Nanobody variants against a Flavobacteriales nitroreductase domain-containing protein

Target, the nitroreductase domain-containing protein: MAMSLLQLAQKRHSPRAFNGTPLAWDDLANGFEAARLSSSSYNNQPWRFVVALRGEAGFDALLGTANPSNRTWMKDAGAIVGVMSSKILQKTGEKDHAAMLGVGMAVGAMELAFVESGLASMQAGGFDRKAFVELLQLPDHIAPLSLLAVGRLPDGQGHTAKDRMAMADIAFKVGDTIR

Starting binder, a nanobody (VHH): QVQLVESGGGLVQPGGSLRLSCAASGFSLSSISFALVGWFRQAPGQGLEAVAAIFTSVDTKYYADSVKGRFTISRDNSKNTLYLQMNSLRAEDTAVYYCAAVRSILLLNDPGSYYWGQGTLVTVSS

Predicted starting complex, target first:
Amino acid sequence: MAMSLLQLAQKRHSPRAFNGTPLAWDDLANGFEAARLSSSSYNNQPWRFVVALRGEAGFDALLGTANPSNRTWMKDAGAIVGVMSSKILQKTGEKDHAAMLGVGMAVGAMELAFVESGLASMQAGGFDRKAFVELLQLPDHIAPLSLLAVGRLPDGQGHTAKDRMAMADIAFKVGDTIR
Amino acid sequence: QVQLVESGGGLVQPGGSLRLSCAASGFSLSSISFALVGWFRQAPGQGLEAVAAIFTSVDTKYYADSVKGRFTISRDNSKNTLYLQMNSLRAEDTAVYYCAAVRSILLLNDPGSYYWGQGTLVTVSS
């Protein structure tokens, strides 16, 4: 039975741990396809991803960029994705002011596609961006944004919904007071 | 000009130890201009195998499963030299050992992008 978009969003959560099961490229393919099909300003498609699978030397390299608190849980992921953005419009070389919005939409789609594939994922913003740039020798127009760990959950790890602000607190009609 | 020169190979008995050195010139081993520096080997009739490496910007070390617990990679930045300490040597460790460097982890699977030393032969035999 295919889940609806809202059902996928309700199921998606940030895991407390992964179970250390390695992943293959094919396990991730639908996540990257969902990201690839995301919209972007001027169709600039600013998202860039690097992927290291558990068991590859690159996995240890990407994990090494995470700060210590994030390494405690990321080390058991099946894959680590380096999430990056182009800072520029490909046609002109000028700044793409909407680049991070585009990458955010693409990663959002990717995470939902991972849920559909029976995977969990979690982003870490706490990593050494300078070491990441050096490790990949990134050009100046490409910036790292996050590390995205992807994996399978341990047996018995439940899905607990997080507290969410009410609809009235996040969506306002023009003329209403915004809180 | 980037150069890597290995030394320390030779004949050693099984169970013995040997230390390989790789003198780097044209770049600093402490610099982040190369993402990986490491040791590879090629046994007769075999393909290249990664043995041990350092990811320079994070100082994380990689070891092949076949050498874990027996081999130790290290670098001495003051001498600009990379080392491979090989303990508990076995006949299957017989190979030509190469020092190598690559600028980005995006190029790990492209041997043409690596800078290679000339190699040093290690023979483990009675």

The site centred on two mostly helical stretches of the target, Ala57 to Thr65 and Ala131 to Gln137, where Ala61, Leu62, Leu135 and Leu136 formed a hydrophobic patch flanked by acidic Asp60 and Glu134. The binder's CDR2 and CDR3 loops reached both stretches, and CDR1 lay against the second. Numbering is sequential along each chain and follows no antibody scheme.

Nothing was measured in the lab: all structures and outcomes were computed. Each round mutated the parent, meaning the best binder up to that point.

Round 1 tried Leu108Lys in CDR3, where the leucine had only grazed target Gly58. With the lysine installed, the nanobody was predicted to be a far inferior binder. It could not be placed reliably on the target. So faint a contact did not explain the loss, though a charge beside the hydrophobic patch may have been costly.

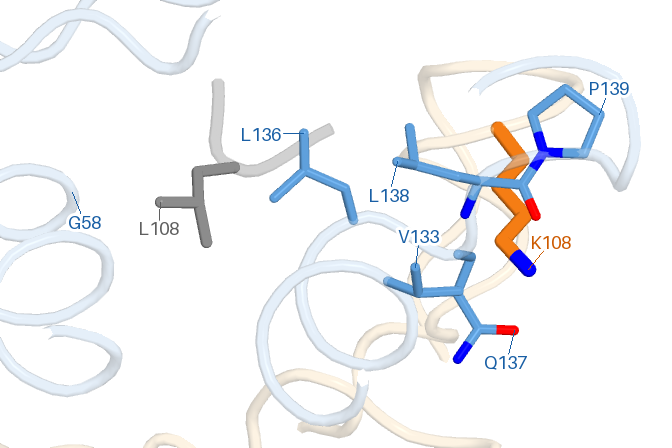
Leu108Lys on the parent's pose near target Gly58, Leu136 and Gln137, with the old side chain gray, the new one orange and target residues blue. Dashes in these pictures mark polar contacts in a single prediction; some don't hold up in repeat predictions, and the text doesn't count them.

Round 2 tried Ile105Leu in CDR3. The isoleucine had rested against target Ala61, Leu62, Leu135 and Leu136, with a backbone-to-backbone hydrogen bond to Leu135. Under this variant, the predicted interaction was essentially unaffected, and the parent stayed. Leucine kept the hydrogen bond and the contacts with Leu135 and Leu136, which perhaps sufficed. It lost Ala61 and Leu62, while binder Phe55, Thr60 and Leu106 each gave up some packing.

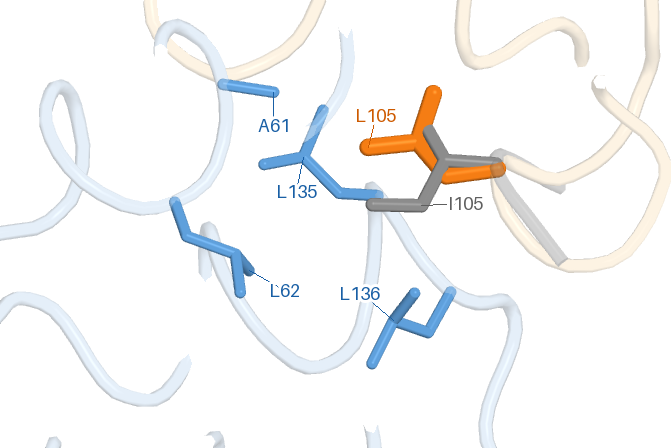
Ile105Leu with target Ala61, Leu62, Leu135 and Leu136.

Round 3 combined Ile32His, Ala35Trp and Ile105Trp. In CDR1, Ile32 had touched target Glu134 and hydrogen-bonded through its backbone to Gln137, while Ala35 had met target Leu135. Ile105 had covered the hydrophobic patch. In summary, the prediction was a setback. No dependable pose emerged. Two tryptophans may have crowded target Leu135, but no mutation was isolated.

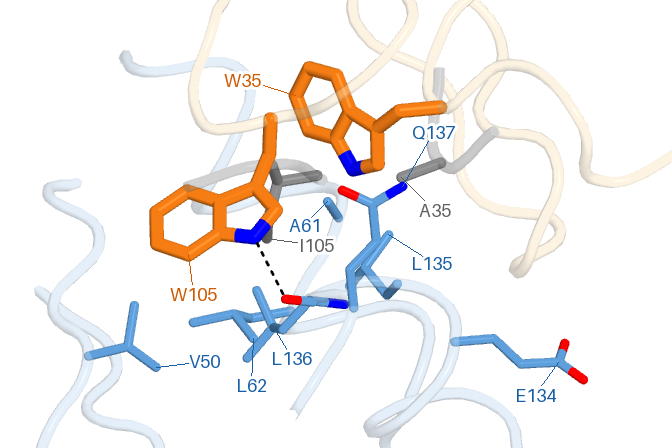
Ile105Trp and Ala35Trp with target Ala61, Leu62, Leu135 and Leu136.

Round 4 combined Ala35Trp, Arg103Ala and Leu108Gln. Ala35 had sat against target Leu135, Arg103 had brushed target Glu134, Leu135 and Gln137, and Leu108 had grazed target Gly58. On this prediction, the set would make binding much weaker. The binder's position was uncertain. Bulk at 35 or a polar residue at 108 could have contributed.

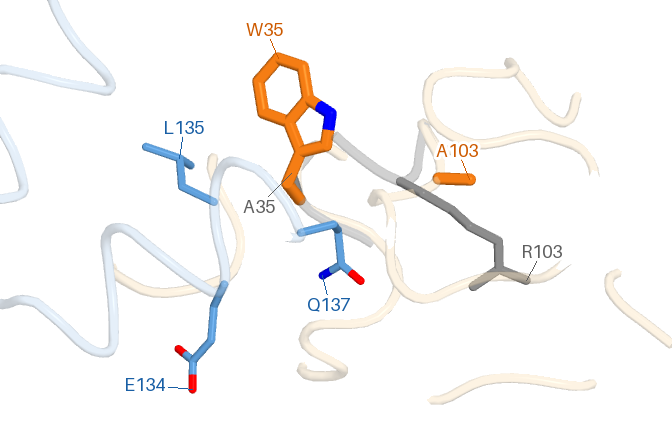
Ala35Trp and Arg103Ala on the parent's pose, with target Glu134, Leu135 and Gln137.

Round 5 paired Ile32Pro with Arg103Lys. Both old residues had lain by target Glu134 and Gln137, the arginine only loosely. The pair appeared beneficial to predicted binding and became the parent. Pro32 kept the isoleucine's contacts, and Lys103 stayed peripheral. Binder Ser57 moved its hydrogen bond from the target's Ala131 backbone to Glu134 and gained contact with Leu135, which binder Phe55 lost. Leu108 now met target Ala57. Proline may have stiffened CDR1, though neither mutation was tested alone.

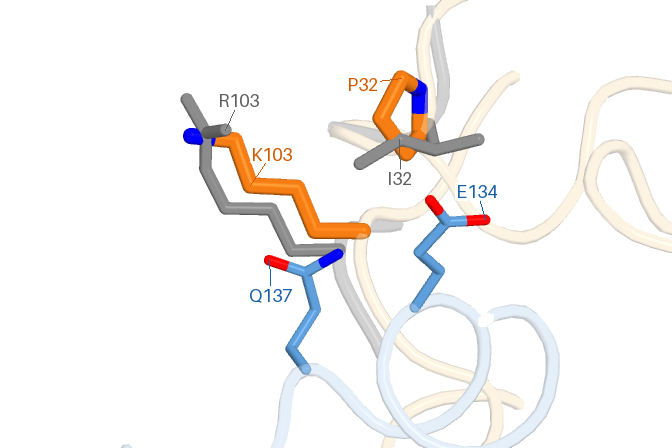
Ile32Pro and Arg103Lys with target Glu134 and Gln137.

Round 6 paired Ser57Phe with Leu106Phe. Ser57 had nestled against target Ala131, Glu134 and Leu135, and Leu106 against target Leu136. With both phenylalanines installed, the nanobody was expected to be a far inferior binder. No convincing complex was found. The rings may have been too large, and phenylalanine could not supply the serine's hydrogen bond.

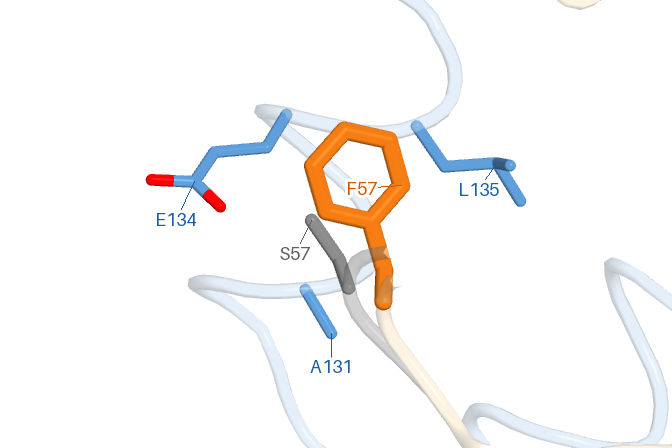
Ser57Phe with target Ala131, Glu134 and Leu135.

Round 7 tried Lys61Thr, at a CDR2 position with no steady target contact. Under this variant, the modelled interaction was about the same, and the parent was kept. Threonine only skimmed target Asp60, so the position probably lay outside the working interface.

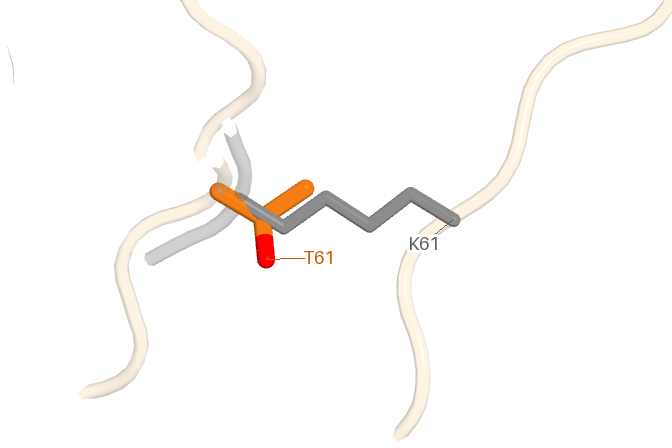
Lys61Thr, with no target residue close enough to draw.

Round 8 combined Phe55Thr, Thr60Asn and Leu106Val. Phe55 had covered target Ala57 and Ala61, Thr60 had met target Asp60, and Leu106 had met target Leu136. The computed result was a large setback, with no trustworthy pose. Shortening two hydrophobic side chains plausibly left gaps in the interface.

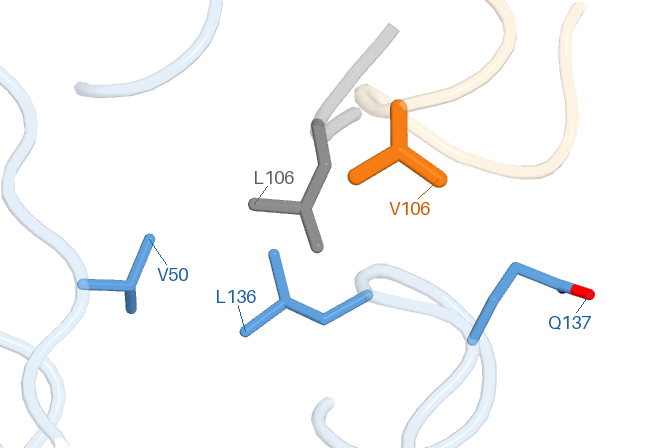
Leu106Val with target Val50, Leu136 and Gln137.

Round 9 paired Pro32Ser with Val58Tyr. Pro32 had engaged target Glu134 and Gln137, and Val58 had lain on target Gly64, Thr65 and Leu135. On this prediction, the pair would weaken binding greatly. Its placement was unresolved. A helix surface at glycine allows a close approach, which tyrosine may have blocked, although losing the proline could also have mattered.

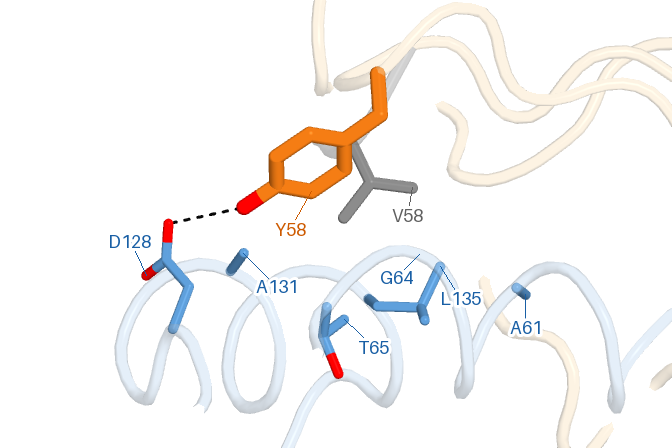
Val58Tyr with target Gly64, Thr65, Ala131 and Leu135.

Round 10 paired Ser57Asn with Leu106Tyr, replacing a hydrogen-bond partner of target Glu134 and a packing partner of target Leu136. The pair appeared strongly detrimental to predicted binding and gave no settled pose. As in round 6, both side chains grew, suggesting limited room at one or both positions.

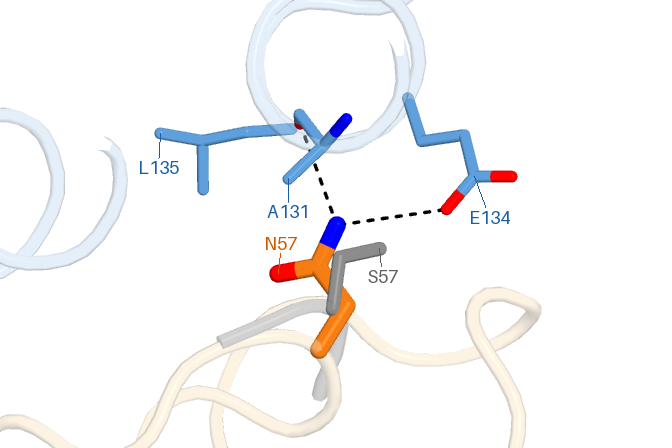
Ser57Asn with target Ala131, Glu134 and Leu135.

Round 11 combined Pro32Ala, Ala35Ile and Thr60Ile. Pro32 had contacted target Glu134 and Gln137, Ala35 target Leu135, and Thr60 target Asp60. With these installed, the nanobody was modelled as a far inferior binder. New contacts could not be read reliably. Every variant enlarging Ala35 had now fared worse, hinting at a tight fit, though always alongside other mutations.

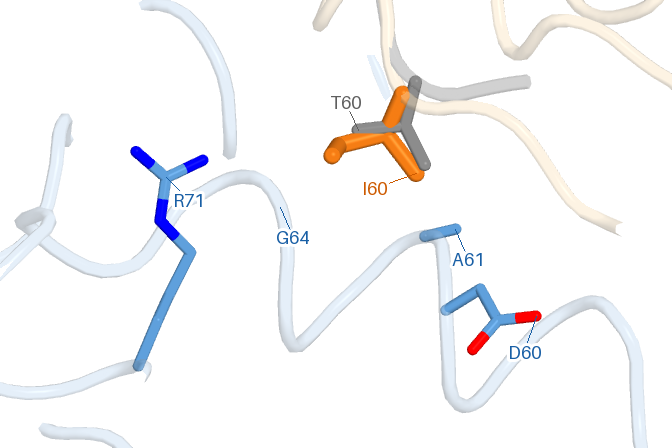
Thr60Ile with target Asp60, Ala61, Gly64 and Arg71.

Round 12 paired Phe55Met with Ser57Glu. The ring had covered target Ala57 and Ala61, and the serine had hydrogen-bonded to target Glu134. Under this variant, interaction was predicted to be heavily disfavoured, and no clear pose remained. Repulsion from Glu134, crowding or loss of the ring could each have been responsible.

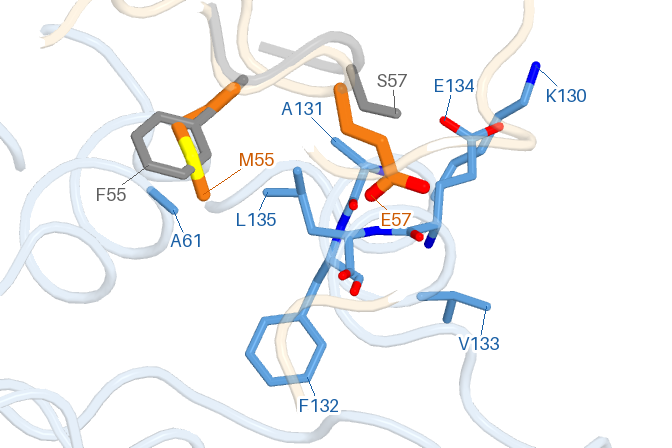
Ser57Glu and Phe55Met on the parent's pose, with target Ala61, Ala131, Glu134 and Leu135.

Round 13 combined Phe55Ser, Thr60Ser and Ser104Asp. Phe55 and Thr60 had spanned target Ala57, Asp60 and Ala61, while Ser104 had touched target Gln137 and hydrogen-bonded to the Leu136 backbone. In summary, a severe setback was predicted, with no reliable placement. Serine offered little of the ring's surface, and aspartate may have been unable to keep the hydrogen bond.

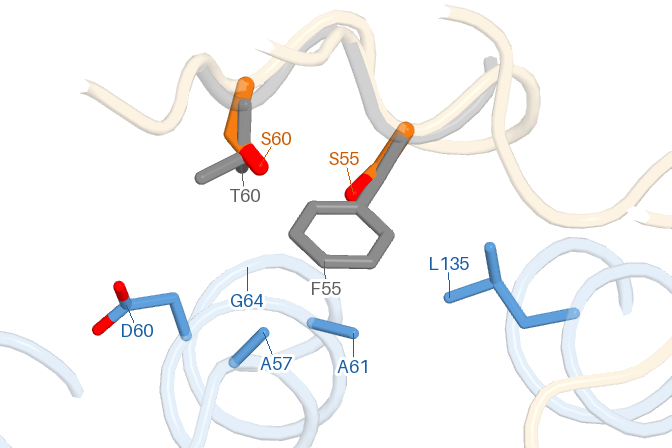
Phe55Ser and Thr60Ser on the parent's pose, with target Ala57, Asp60, Ala61 and Gly64.

Round 14 tried Phe55Ile alone, replacing the ring over target Ala57 and Ala61. On this prediction, the mutation would make binding much weaker. The complex was poorly defined. Hydrophobicity alone seemed insufficient: a broad, flat ring probably suited the small alanines, consistent with the losses in variants carrying threonine, methionine or serine here.

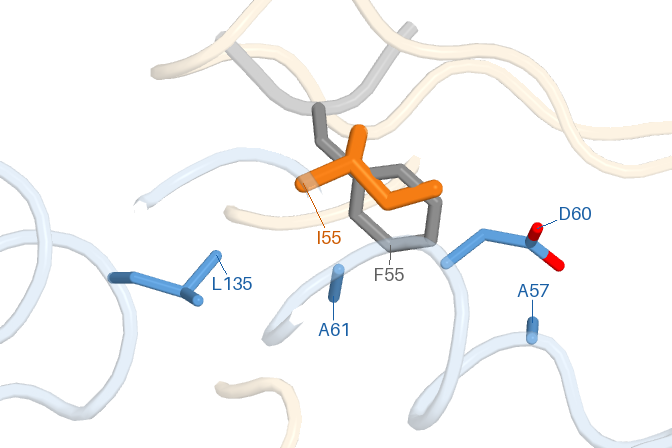
Phe55Ile with target Ala57, Asp60, Ala61 and Leu135.

Round 15 paired Ser57Gln with Val58Trp. Together the old residues had bridged from target Ala131, Glu134 and Leu135 to Gly64 and Thr65. The pair appeared highly detrimental to modelled binding, leaving no credible pose. This part of CDR2 probably sat too close to the helices for larger side chains.

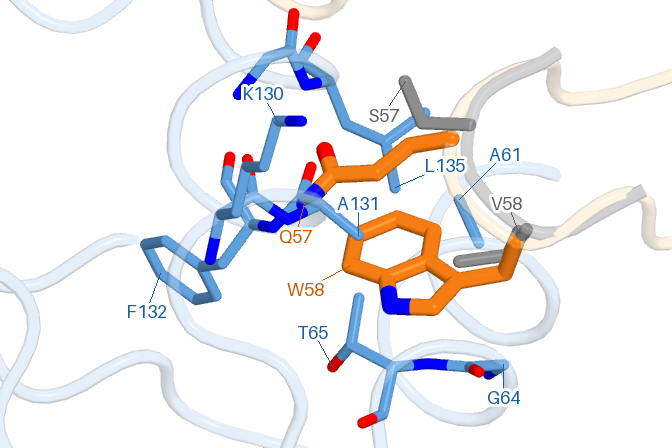
Val58Trp and Ser57Gln on the parent's pose, with target Gly64, Thr65, Ala131 and Glu134.

Round 16 tried Leu106Arg, where the leucine had leaned on target Leu136. With arginine installed, the nanobody was predicted to be a far inferior binder and could not be positioned with confidence. A long, charged side chain probably suited this nonpolar spot poorly. Variants with phenylalanine, valine or tyrosine here had also lost, so shape may have mattered too, though those carried other mutations.

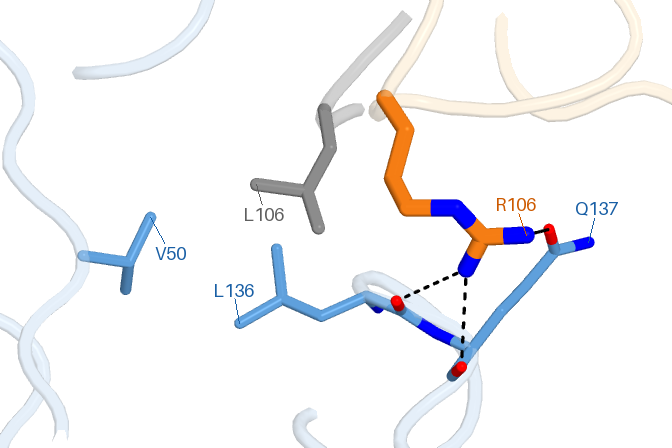
Leu106Arg with target Val50, Leu136 and Gln137.

Round 17 tried Ile105Leu on the parent carrying Pro32 and Lys103. Here the isoleucine had touched target Ala61, Leu135 and Leu136, with its backbone bond to Leu135. Under this variant, the predicted interaction was strongly favoured, and it became the parent. Leucine kept all those contacts. Elsewhere, binder Asp59 gained a salt bridge to target Arg71, and Thr60 traded packing against target Asp60 for a hydrogen bond to its backbone and contact with Gly64. Leu108 lost its packing against target Ala57. Leucine branches farther from the backbone than isoleucine, which may have let the binder settle differently. Since the same mutation was neutral in round 2, its benefit apparently depended on the round 5 background.

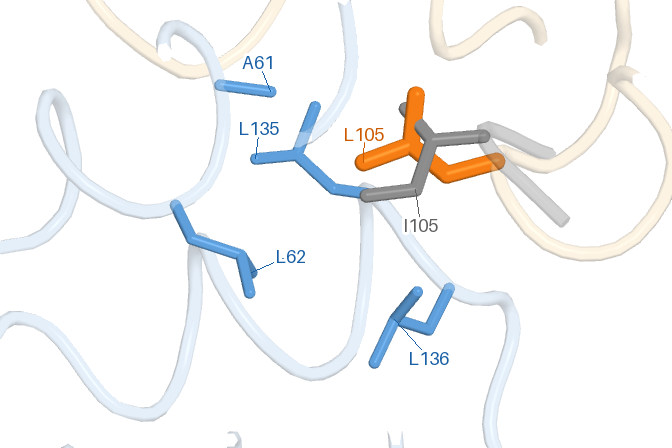
Ile105Leu with target Ala61, Leu62, Leu135 and Leu136.

Round 18 combined Pro32Lys, Ser33Arg and Lys103Arg. Pro32 had touched target Glu134 and bonded through its backbone to Gln137, which the other two had only brushed. In summary, the prediction was an improvement, and the set was kept. Lys32 preserved the proline's contacts and added a salt bridge to target Glu134, while both arginines stayed at the fringe of Gln137. The charge pair was a plausible cause, but it was not isolated.

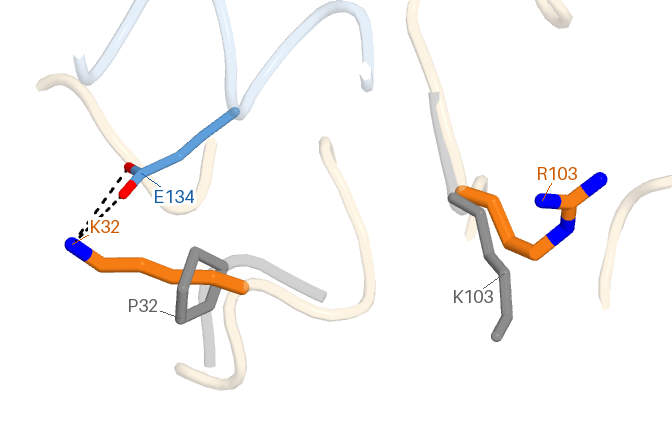
Pro32Lys and Lys103Arg with target Glu134.

The round 18 variant was the best overall, with a confidently modelled interface and far better predicted binding than the start. It carried Ile32Lys, Ser33Arg and Ile105Leu, position 103 having returned to arginine.

Final binder: QVQLVESGGGLVQPGGSLRLSCAASGFSLSSKRFALVGWFRQAPGQGLEAVAAIFTSVDTKYYADSVKGRFTISRDNSKNTLYLQMNSLRAEDTAVYYCAAVRSLLLLNDPGSYYWGQGTLVTVSS

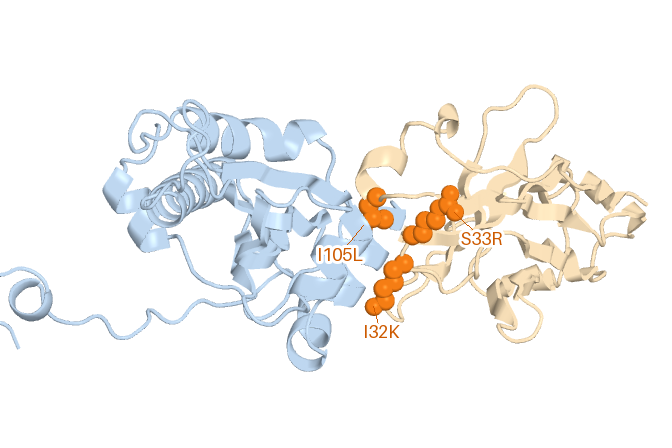
The whole final complex, with the target pale blue, the binder pale orange and side chains that differ from the start as orange spheres.

The predictions favoured a binder that covered target Ala61, Leu135 and Leu136 with closely fitted nonpolar side chains: an aromatic ring at 55 and leucines at 105 and 106, with leucine also retained at 108. Around these they favoured compact Ala35, Ser57 and Val58, although that evidence came only from combined mutations. Hydrogen bonds from binder Thr60, Ser104 and the Leu105 backbone held the target's backbone, and at the rim binder Lys32 and Asp59 paired with target Glu134 and Arg71. The predictions argued against losing the ring at 55, placing positive charge at 106 or 108, and adding bulk at 35, 57 or 58. They also favoured retesting a conservative, neutral mutation once the rest of the binder had changed.